# Substitutions in a minibinder modelled against a FAS1-like dehydratase domain

The binder covered a β-strand of the target together with the helices and loops beside it, a surface that offered both backbone hydrogen bonds and nonpolar contacts. The target was a FAS1-like dehydratase domain-containing protein from Gammaproteobacteria, and the binder was a 66-residue miniprotein. All structures and binding effects described here were computed, and none was measured in an experiment.

Target sequence: MLDIDELKTKFLDLEFDTVDLVIDADNLLMVAQMSGETRPEFIDPSRDDFHATPAFIASLAAGRRLPIHFPSLGGIPMDGGKAVTCLQPVKPGVPLTGRTHLHDIYAKQGRSGRMVFLVARMEIYDQSGTHLATSDSRMVIREKPGEDSDA

Starting binder sequence: MKIRPLSQSRRRVKSPDGYDEEVRVVELEVEDDDGNRYRVRRLTITRFLPDGTYKVFIFKRIEPIN

In silico complex, binder last:
């Protein structure tokens, strides 16, 4: 089993990915429509305030899920939920930067072994450096016996 | 890929801290190109904050249909 306090020391708050992106308005509209959204600010691309749904923001992917030297835990990551903080509208067609860090690491003991919880936080900025939104992705990994990062 | 809506709901509630929230549940049946079918349930909680910002919690469960 890996030492959670050691993992925190090495990896907590470590920024491990930066992506530059421009949101395609057609993709934004498609996701809103497929999600059953009807509010005009999410479904009418002719509006000046047309912008991304929280579901679209949650779907934005970093180039990697974990820091480059994060140890294998032996299990398949499971989805533990998403949290999106919407501070200002995220609009299509403008340059954005997504910066991702490991925001939280904790463990719980279960019947089938230790469960490790990891929260990757992507912060989304515009060109002026304004923080528009935050997307948290929680991963849950069941640690397999005998597969430690110390190998 | 085929998507068939099964249900959706919206309701307004208060968070434990007293903020207005919208709770939305969407259920879908999805069939992939290989013919595998899945029930997808998405729970979305939108919490409206006093400063005009909001936070959204999203939980998704995908189960095969037998």
């Amino acid at each position: 089993m890996l030492d959670i306090d050691e993992l925190k020391t090495k990896f907590l708050d470590l920024e491990f990915d930066t992506v530059d992106l421009v949101i395609d308005a057609d993709n934004l509209l498609m996701v809103a429509q497929m999600s059953g959204e009807t509010r005009p600010e999410f479904i009418d691309p002719s509006r000046d305030d047309f912008h991304a749904t929280p579901a679209f923001i949650a779907s934005l992917a970093a180039g990697r899920r974990l820091p480059i030297h994060f140890p294998s835990l032996g299990g398949i990551p499971m989805d533990g939920g998403k949290a999106v903080t919407c501070l200002q509208p995220v609009k299509p067609g403008v340059p954005l930067t997504g910066r991702t860090h490991l925001h939280d690491i904790y463990a719980k003991q279960g019947r089938s072994g230790r469960m490790v919880f990891l929260v990757a936080r992507m912060e989304i900025y515009d060109q002026s450096g304004t923080h528009l939104a935050t997307s948290d992705s929680r991963m849950v990994i069941r640690e397999k016996p005998g597969e430690d990062s110390d190998a | 890929m085929k998507i068939r809506p099964l249900s959706q709901s919206r309701r307004r509630v208060k968070s434990p801290d007293g903020y207005d929230e919208e709770v939305r549940v969407v259920e879908l049946e999805v069939e992939d190109d290989d013919g595998n079918r899945y029930r997808v349930r998405r729970l979305t909680i939108t919490r409206f904050l006093p400063d005009g910002t909001y936070k959204v919690f999203i939980f998704k469960r995908i189960e095969p249909i037998n």

In the starting model, the binder's fourth strand paired with the target strand through backbone hydrogen bonds from binder Tyr54, Val56 and Ile58 to target Cys86, Val84 and Lys82, respectively. Binder Arg24 hydrogen-bonded to the backbone of target Ser35 and Gly36, and binder Arg42 also bonded to Ser35. Each round was built on, and compared with, the best design up to that point, called the working design.

## Round 1: Tyr54Ile/Ile58Val

Two side chains on the binder's fourth strand were made smaller. Tyr54 had rested against target Pro54 and Cys86, and Ile58 had paired with the backbone of target Lys82. Together, the substitutions were predicted to impair binding, and the starting design was retained.

The variant could not be placed reliably on the target, so its contacts offered no explanation, and neither substitution could be blamed alone.

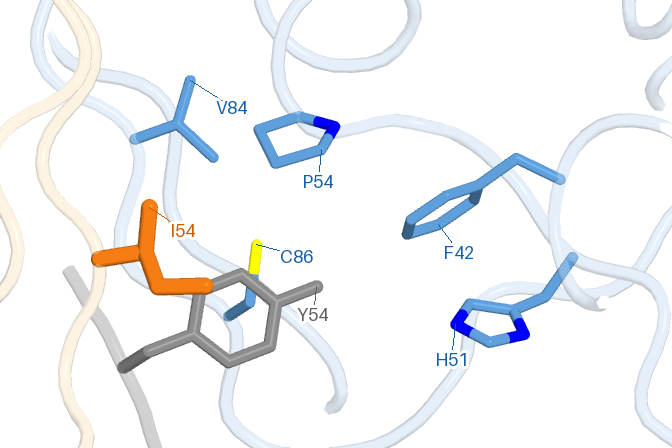
Tyr54Ile is shown with the old side chain in gray, the new one in orange, and target Phe42, His51, Pro54, Val84 and Cys86 in blue. Throughout, dashed lines are the polar contacts of just the one model drawn; the discussion ignores those that don't recur across predictions.

## Round 2: Tyr54Ile/Val56Ala

Tyr54Ile was next combined with Val56Ala. Both original side chains had touched target Pro54, and the tyrosine had also lain against target Cys86. Predicted affinity rose sharply, and both substitutions entered the working design.

Ile54 lost the tyrosine's packing but kept the backbone bond to Cys86, while Ala56 still reached Pro54 and bonded to target Val84. Elsewhere, binder Val26 met target Ser35 and binder Phe48 met target Arg39. Binder Thr53 drew away from target Leu87, and binder Glu22 came near the like-charged target Glu37. Less bulk may have let the binder's sheet settle more closely, although this round did not separate the two substitutions.

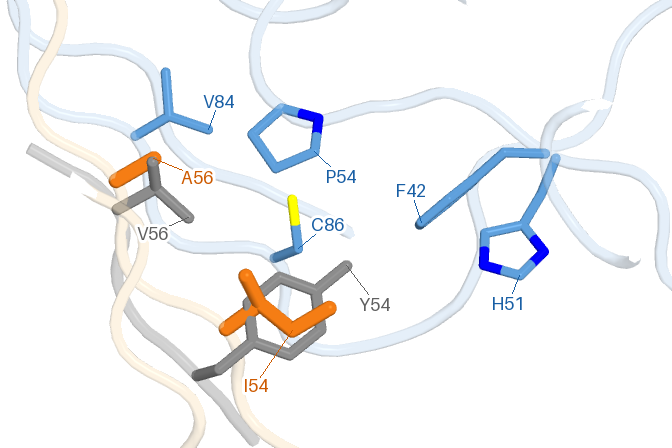
Tyr54Ile/Val56Ala is shown with target Phe42, His51, Pro54, Val84 and Cys86.

## Round 3: Thr53Val

Binder Thr53, which only grazed target Thr85, Cys86 and Leu87, was replaced by valine, exchanging a hydroxyl for a methyl group. Predicted binding was essentially unchanged, and threonine stayed.

Val53 leaned on Leu87, but this nonpolar contact at the end of the paired strands apparently added little.

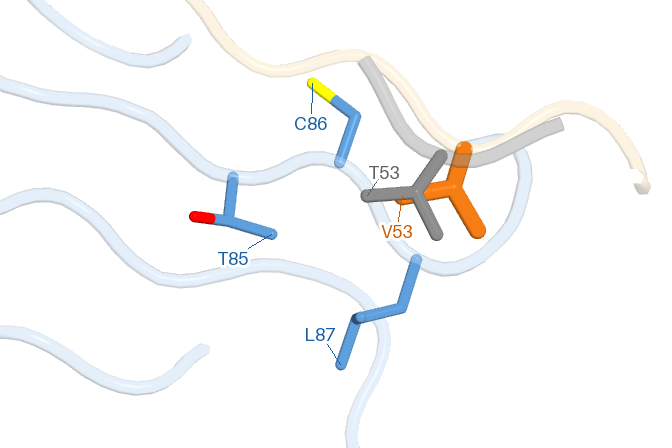
Thr53Val is shown beside target Thr85, Cys86 and Leu87.

## Round 4: Ile3Phe

On the binder's first strand, Ile3 had contacted Met34 in a target helix. With phenylalanine in its place, the binder was predicted to bind more tightly, and the substitution was carried forward.

Phe3 covered target Gln33 as well as Met34, and binder Met1 and Leu28 also closed in on Met34. The broad ring probably buried more of the helix surface, and methionine is a good partner for aromatic side chains. The gain came even though target Ser35 lost its hydrogen bond from binder Arg24 and its contact with binder Val26.

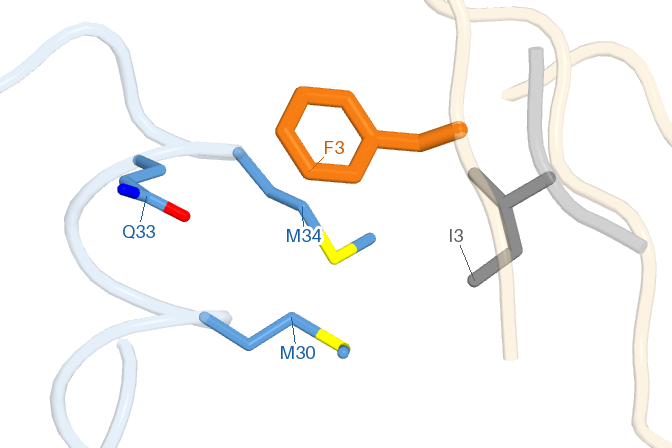
Ile3Phe is shown with target Met30, Gln33 and Met34.

## Round 5: Leu28Asn

Leu28, on the binder's second strand, now lay against target Met34 and was changed to the similarly sized but polar asparagine. The substitution was predicted to strengthen binding and joined the working design.

Asn28 hydrogen-bonded to the backbone of Met34. Carbonyl groups near the end of a helix often lack partners, which may explain why an amide suited this spot. Binder Arg24 and Val26 regained their contacts with target Ser35, and binder Ile58 reached target Ala58. Binder Glu22 moved away from target Glu37, while binder Arg42 lost its bond to Ser35.

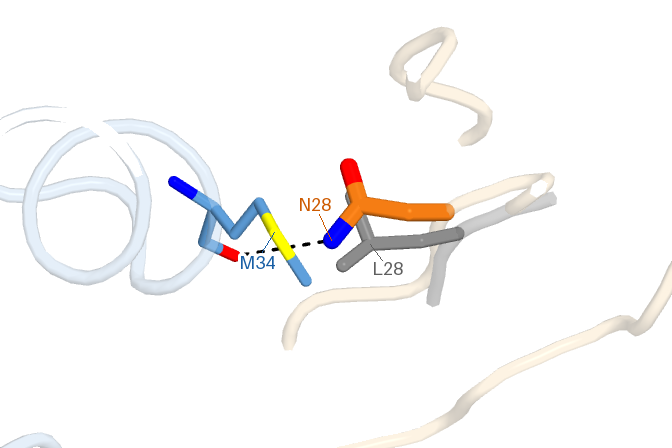
Leu28Asn is shown next to target Met34.

## Round 6: Ile58Val

Binder Ile58, seated among target Pro54, Ala55, Ala58 and Val84, was shortened by one carbon to valine. Predicted affinity held about level, and isoleucine was kept.

Val58 retained both alanine contacts and the backbone bond to target Lys82, but no longer packed against Pro54 or Val84. The extra reach of isoleucine therefore seemed dispensable in this background.

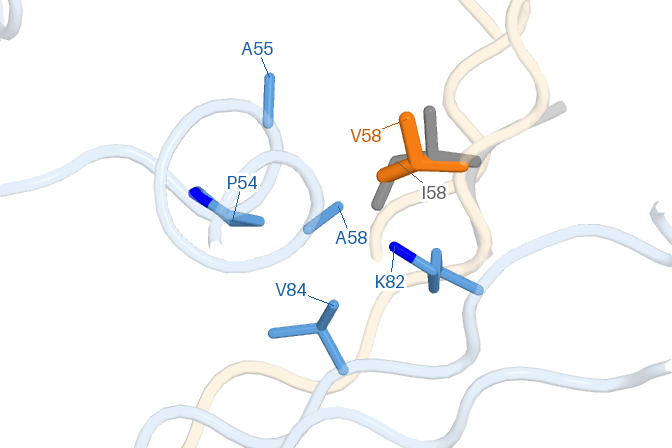
Ile58Val is shown with target Pro54, Ala55, Ala58, Lys82 and Val84.

## Round 7: Lys55Glu

Glutamate reversed the charge of binder Lys55, which had lain along target Thr85. The calculation showed no clear preference, so the working design was left alone.

Glu55 made only marginal contact with target Val84 and Thr85, suggesting that neither the lysine's charge nor its packing mattered much.

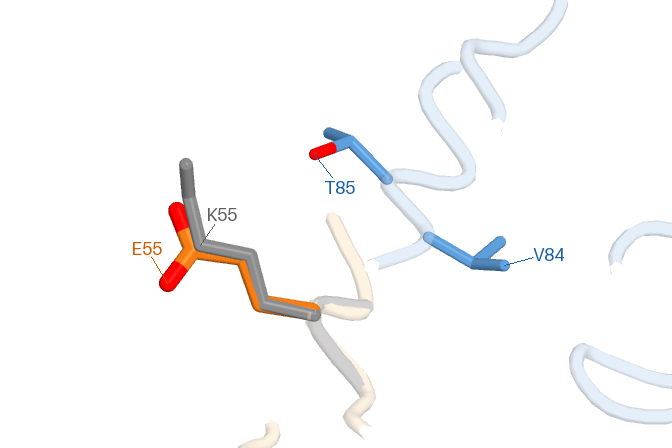
Lys55Glu is shown near target Val84 and Thr85.

## Round 8: Phe59Asp

Binder Phe59, which covered target Gly80 and Gly81, was exchanged for the small, acidic aspartate. This had little effect on predicted binding and was not adopted.

Asp59 only brushed Gly81. Although glycines leave a flat backbone surface on which a ring can lie, that contact appeared to contribute little here.

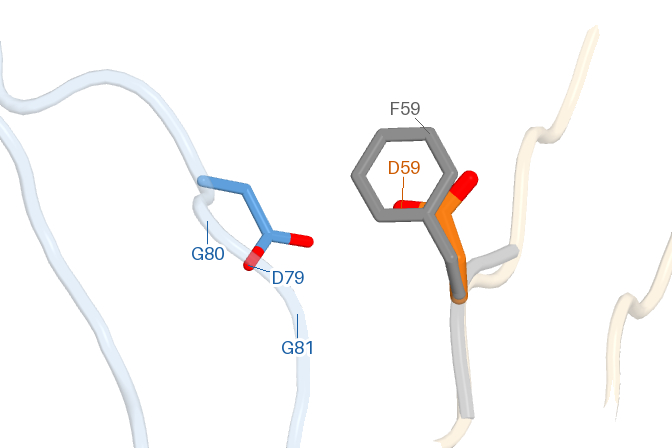
Phe59Asp is shown with target Asp79, Gly80 and Gly81.

## Round 9: Gly52Val

Gly52, early in the binder's fourth strand, had minimal contact with target Cys86. Replacing it with valine was predicted to weaken binding, and glycine was retained.

Val52 was just as marginal to the interface. Further along, binder Phe57 shifted from target Gly81 and Lys82 to Ala83, and binder Ile58 lost target Ala58. Glycine permits backbone angles that are costly for other residues, so the substitution may have strained the entry into the strand.

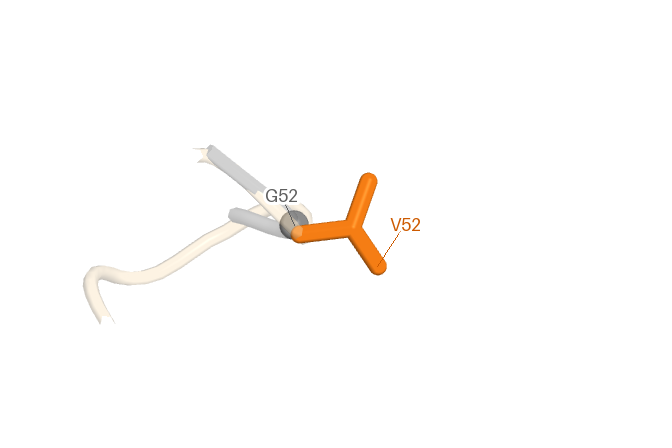
Gly52Val is shown with no target residue close enough to be drawn.

## Round 10: Phe59Arg

Binder Phe59, lying over target Gly80 and Gly81, was this time changed to arginine. Predicted affinity scarcely moved, and phenylalanine remained.

Arg59 traded the ring's packing for a hydrogen bond to the Gly80 backbone. With aromatic, acidic and basic residues faring alike, the position seemed to place few demands on its side chain.

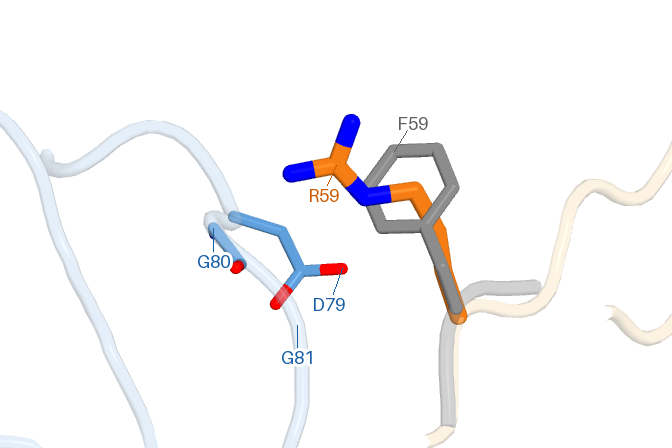
Phe59Arg is shown alongside target Asp79, Gly80 and Gly81.

## Round 11: Phe57His

Histidine, a smaller and more polar ring, replaced binder Phe57, which had contacted target Gly81 and Lys82. The variant was predicted to bind about as tightly as the working design and was set aside.

His57 sat on target Ala83 instead, and binder Ile58 lost its contacts with target Ala58 and Val84. The interface apparently tolerated this local rearrangement.

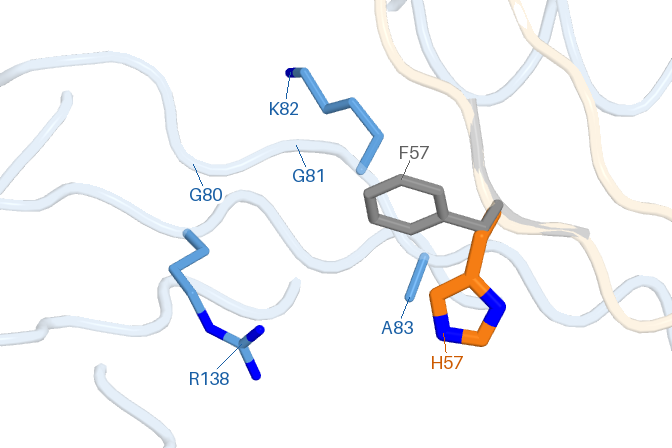
Phe57His is shown with target Gly80, Gly81, Lys82, Ala83 and Arg138.

## Round 12: Ile54Leu

Binder Ile54, which engaged target Cys86 through its backbone, was changed to its isomer leucine. The change was neutral in the calculation, and isoleucine stayed.

Leu54 preserved the backbone bond and added a contact with target Pro54. Meanwhile, binder Arg24 lost its bond to target Ser35, and binder Glu22 approached target Glu37. These effects may have cancelled, or each may have been small.

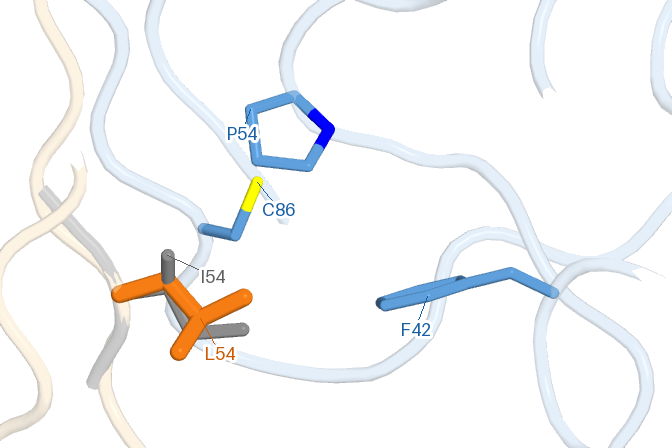
Ile54Leu is shown near target Phe42, Pro54 and Cys86.

## Round 13: Val26Trp/Ala56Val

Two binder residues were enlarged: Val26, which touched target Ser35, became tryptophan, and Ala56, which touched target Pro54, returned to valine. Predicted affinity fell steeply, and the pair was discarded.

Both new residues kept the partners of the old ones, but binder Ile58 lost Pro54 and binder Phe57 moved to target Ala83. Valine may have propped the strand away from the target, consistent with round 2, though a penalty from the tryptophan could not be excluded.

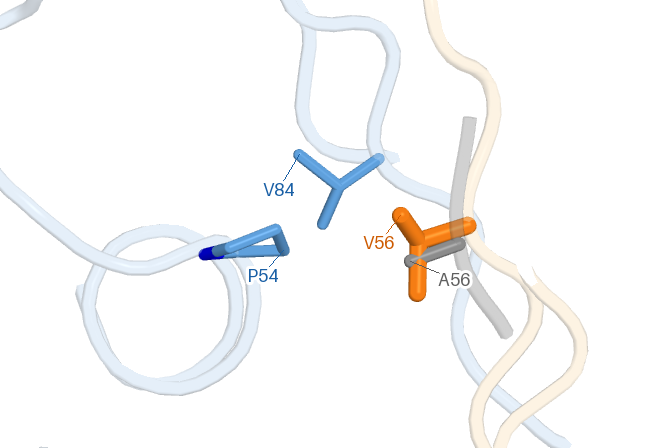
Ala56Val is shown with target Pro54 and Val84.

## Round 14: Thr53Val/Ala56Leu

Valine replaced binder Thr53, at the fringe of target Thr85, Cys86 and Leu87, and leucine replaced binder Ala56, which faced target Pro54 and bonded to Val84. The combination was strongly disfavored by the calculation and was dropped.

No dependable bound arrangement emerged. Because Thr53Val alone had been neutral in an earlier working design, crowding by Leu56 was the likelier cause.

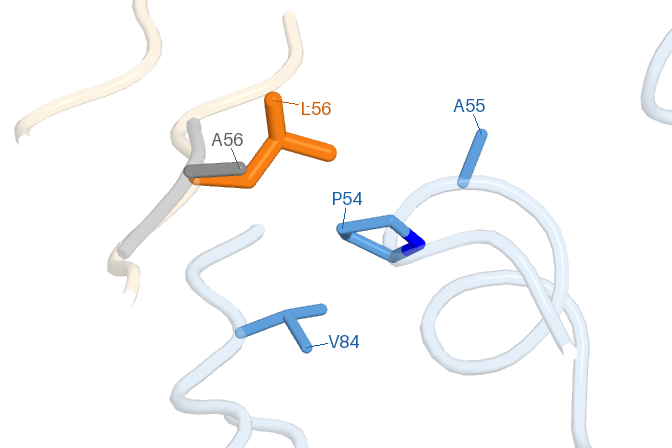
Ala56Leu is shown with target Pro54, Ala55 and Val84.

## Round 15: Phe57Leu

Binder Phe57, resting on target Gly81 and Lys82, was changed to leucine, which is nonpolar but lacks a ring. Predicted binding stayed much the same, and the substitution was not carried forward.

Like histidine, Leu57 contacted target Ala83, while binder Ile58 lost target Ala58 and Val84. An aromatic ring thus appeared unnecessary here.

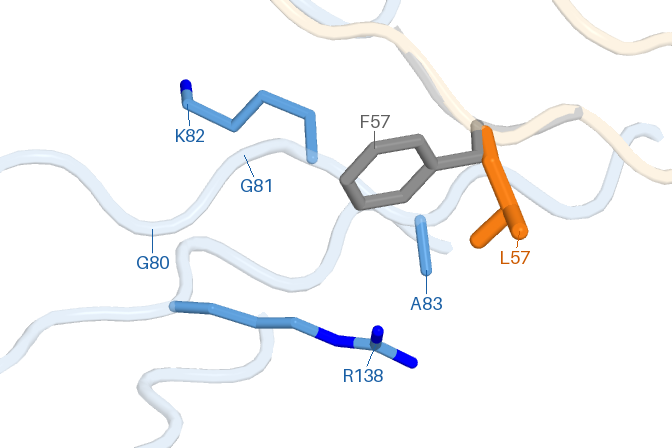
Phe57Leu is shown beside target Gly80, Gly81, Lys82, Ala83 and Arg138.

## Round 16: Ala56Met

Binder Ala56, set against target Pro54 and paired with Val84, was replaced by the long, flexible methionine. The variant was predicted to bind far more weakly, and alanine was kept.

Met56 maintained both interactions, and binder Arg42 regained its bond to target Ser35. As in round 13, however, binder Ile58 lost Pro54 and binder Phe57 slid to target Ala83. This single substitution isolated position 56 and, together with the valine and leucine variants, suggested that the space beside Pro54 comfortably held little more than a methyl group.

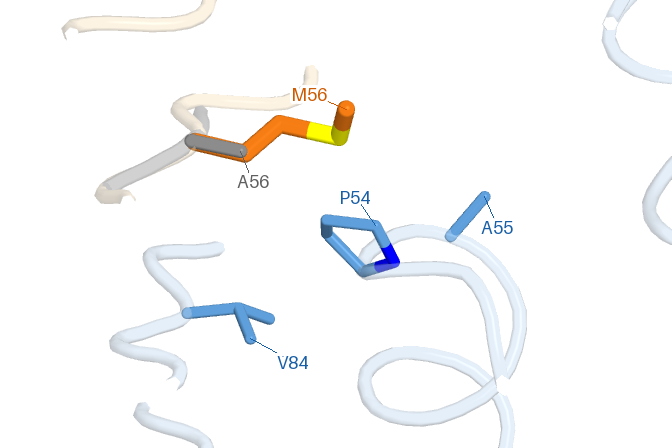
Ala56Met is shown among target Pro54, Ala55 and Val84.

## Round 17: Gly52Phe

Phenylalanine was placed at binder Gly52, which had hardly reached target Cys86. The substitution was predicted to impair binding and was rejected.

Phe52 gained no real contact, so the interface did not explain the result. Similar outcomes for two very different side chains pointed to the loss of glycine's backbone freedom as a possible cause.

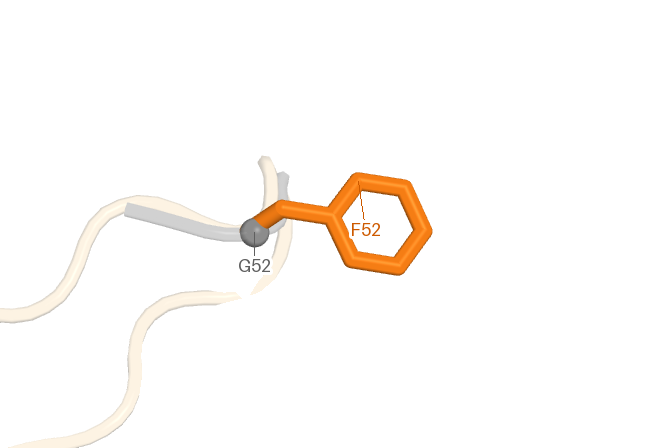
Gly52Phe is shown without target residues, as none lay near enough to draw.

## The final design and what the predictions favored

The best design overall came from round 5 and carried Ile3Phe/Leu28Asn/Tyr54Ile/Val56Ala. It was predicted to bind far more tightly than the starting design, and its interface was modelled with confidence.

Final binder sequence: MKFRPLSQSRRRVKSPDGYDEEVRVVENEVEDDDGNRYRVRRLTITRFLPDGTIKAFIFKRIEPIN

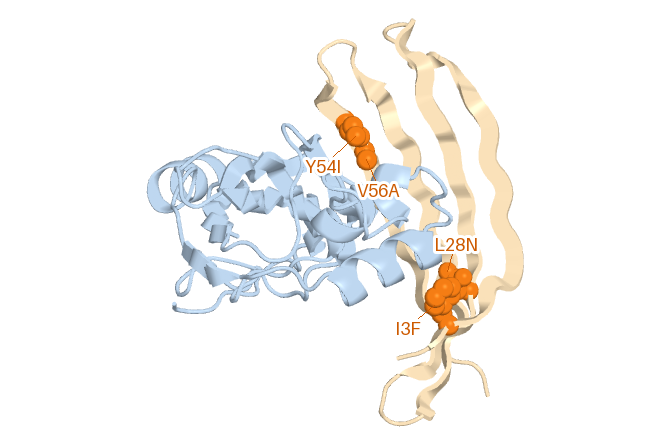
The final complex is shown with the target in pale blue, the binder in pale orange, and the side chains that differ from the start as orange spheres.

The predictions favored a binder strand whose positions 54, 56 and 58 paired with the backbone of target Cys86, Val84 and Lys82. The clearest side-chain preference was for alanine at binder position 56, facing target Pro54. Medium-sized aliphatic residues suited its flanks, with isoleucine or leucine at 54 and isoleucine or valine at 58.

At the neighboring target helix, the calculation favored an aromatic ring at binder position 3, which in the final model covered target Met30, Gln33 and Met34, and an asparagine at position 28 to bond with the Met34 backbone. Binder Arg24 added a hydrogen bond to target Ser35 and a salt bridge with Glu37, while binder Val26 and Phe48 lay against target Ser35 and Arg39, respectively. None of these three was varied alone.

Binder positions 53, 55, 57 and 59 tolerated the single substitutions tried but offered no predicted gain. The changes to avoid, according to the predictions, were replacing binder Gly52 and, above all, adding bulk at position 56.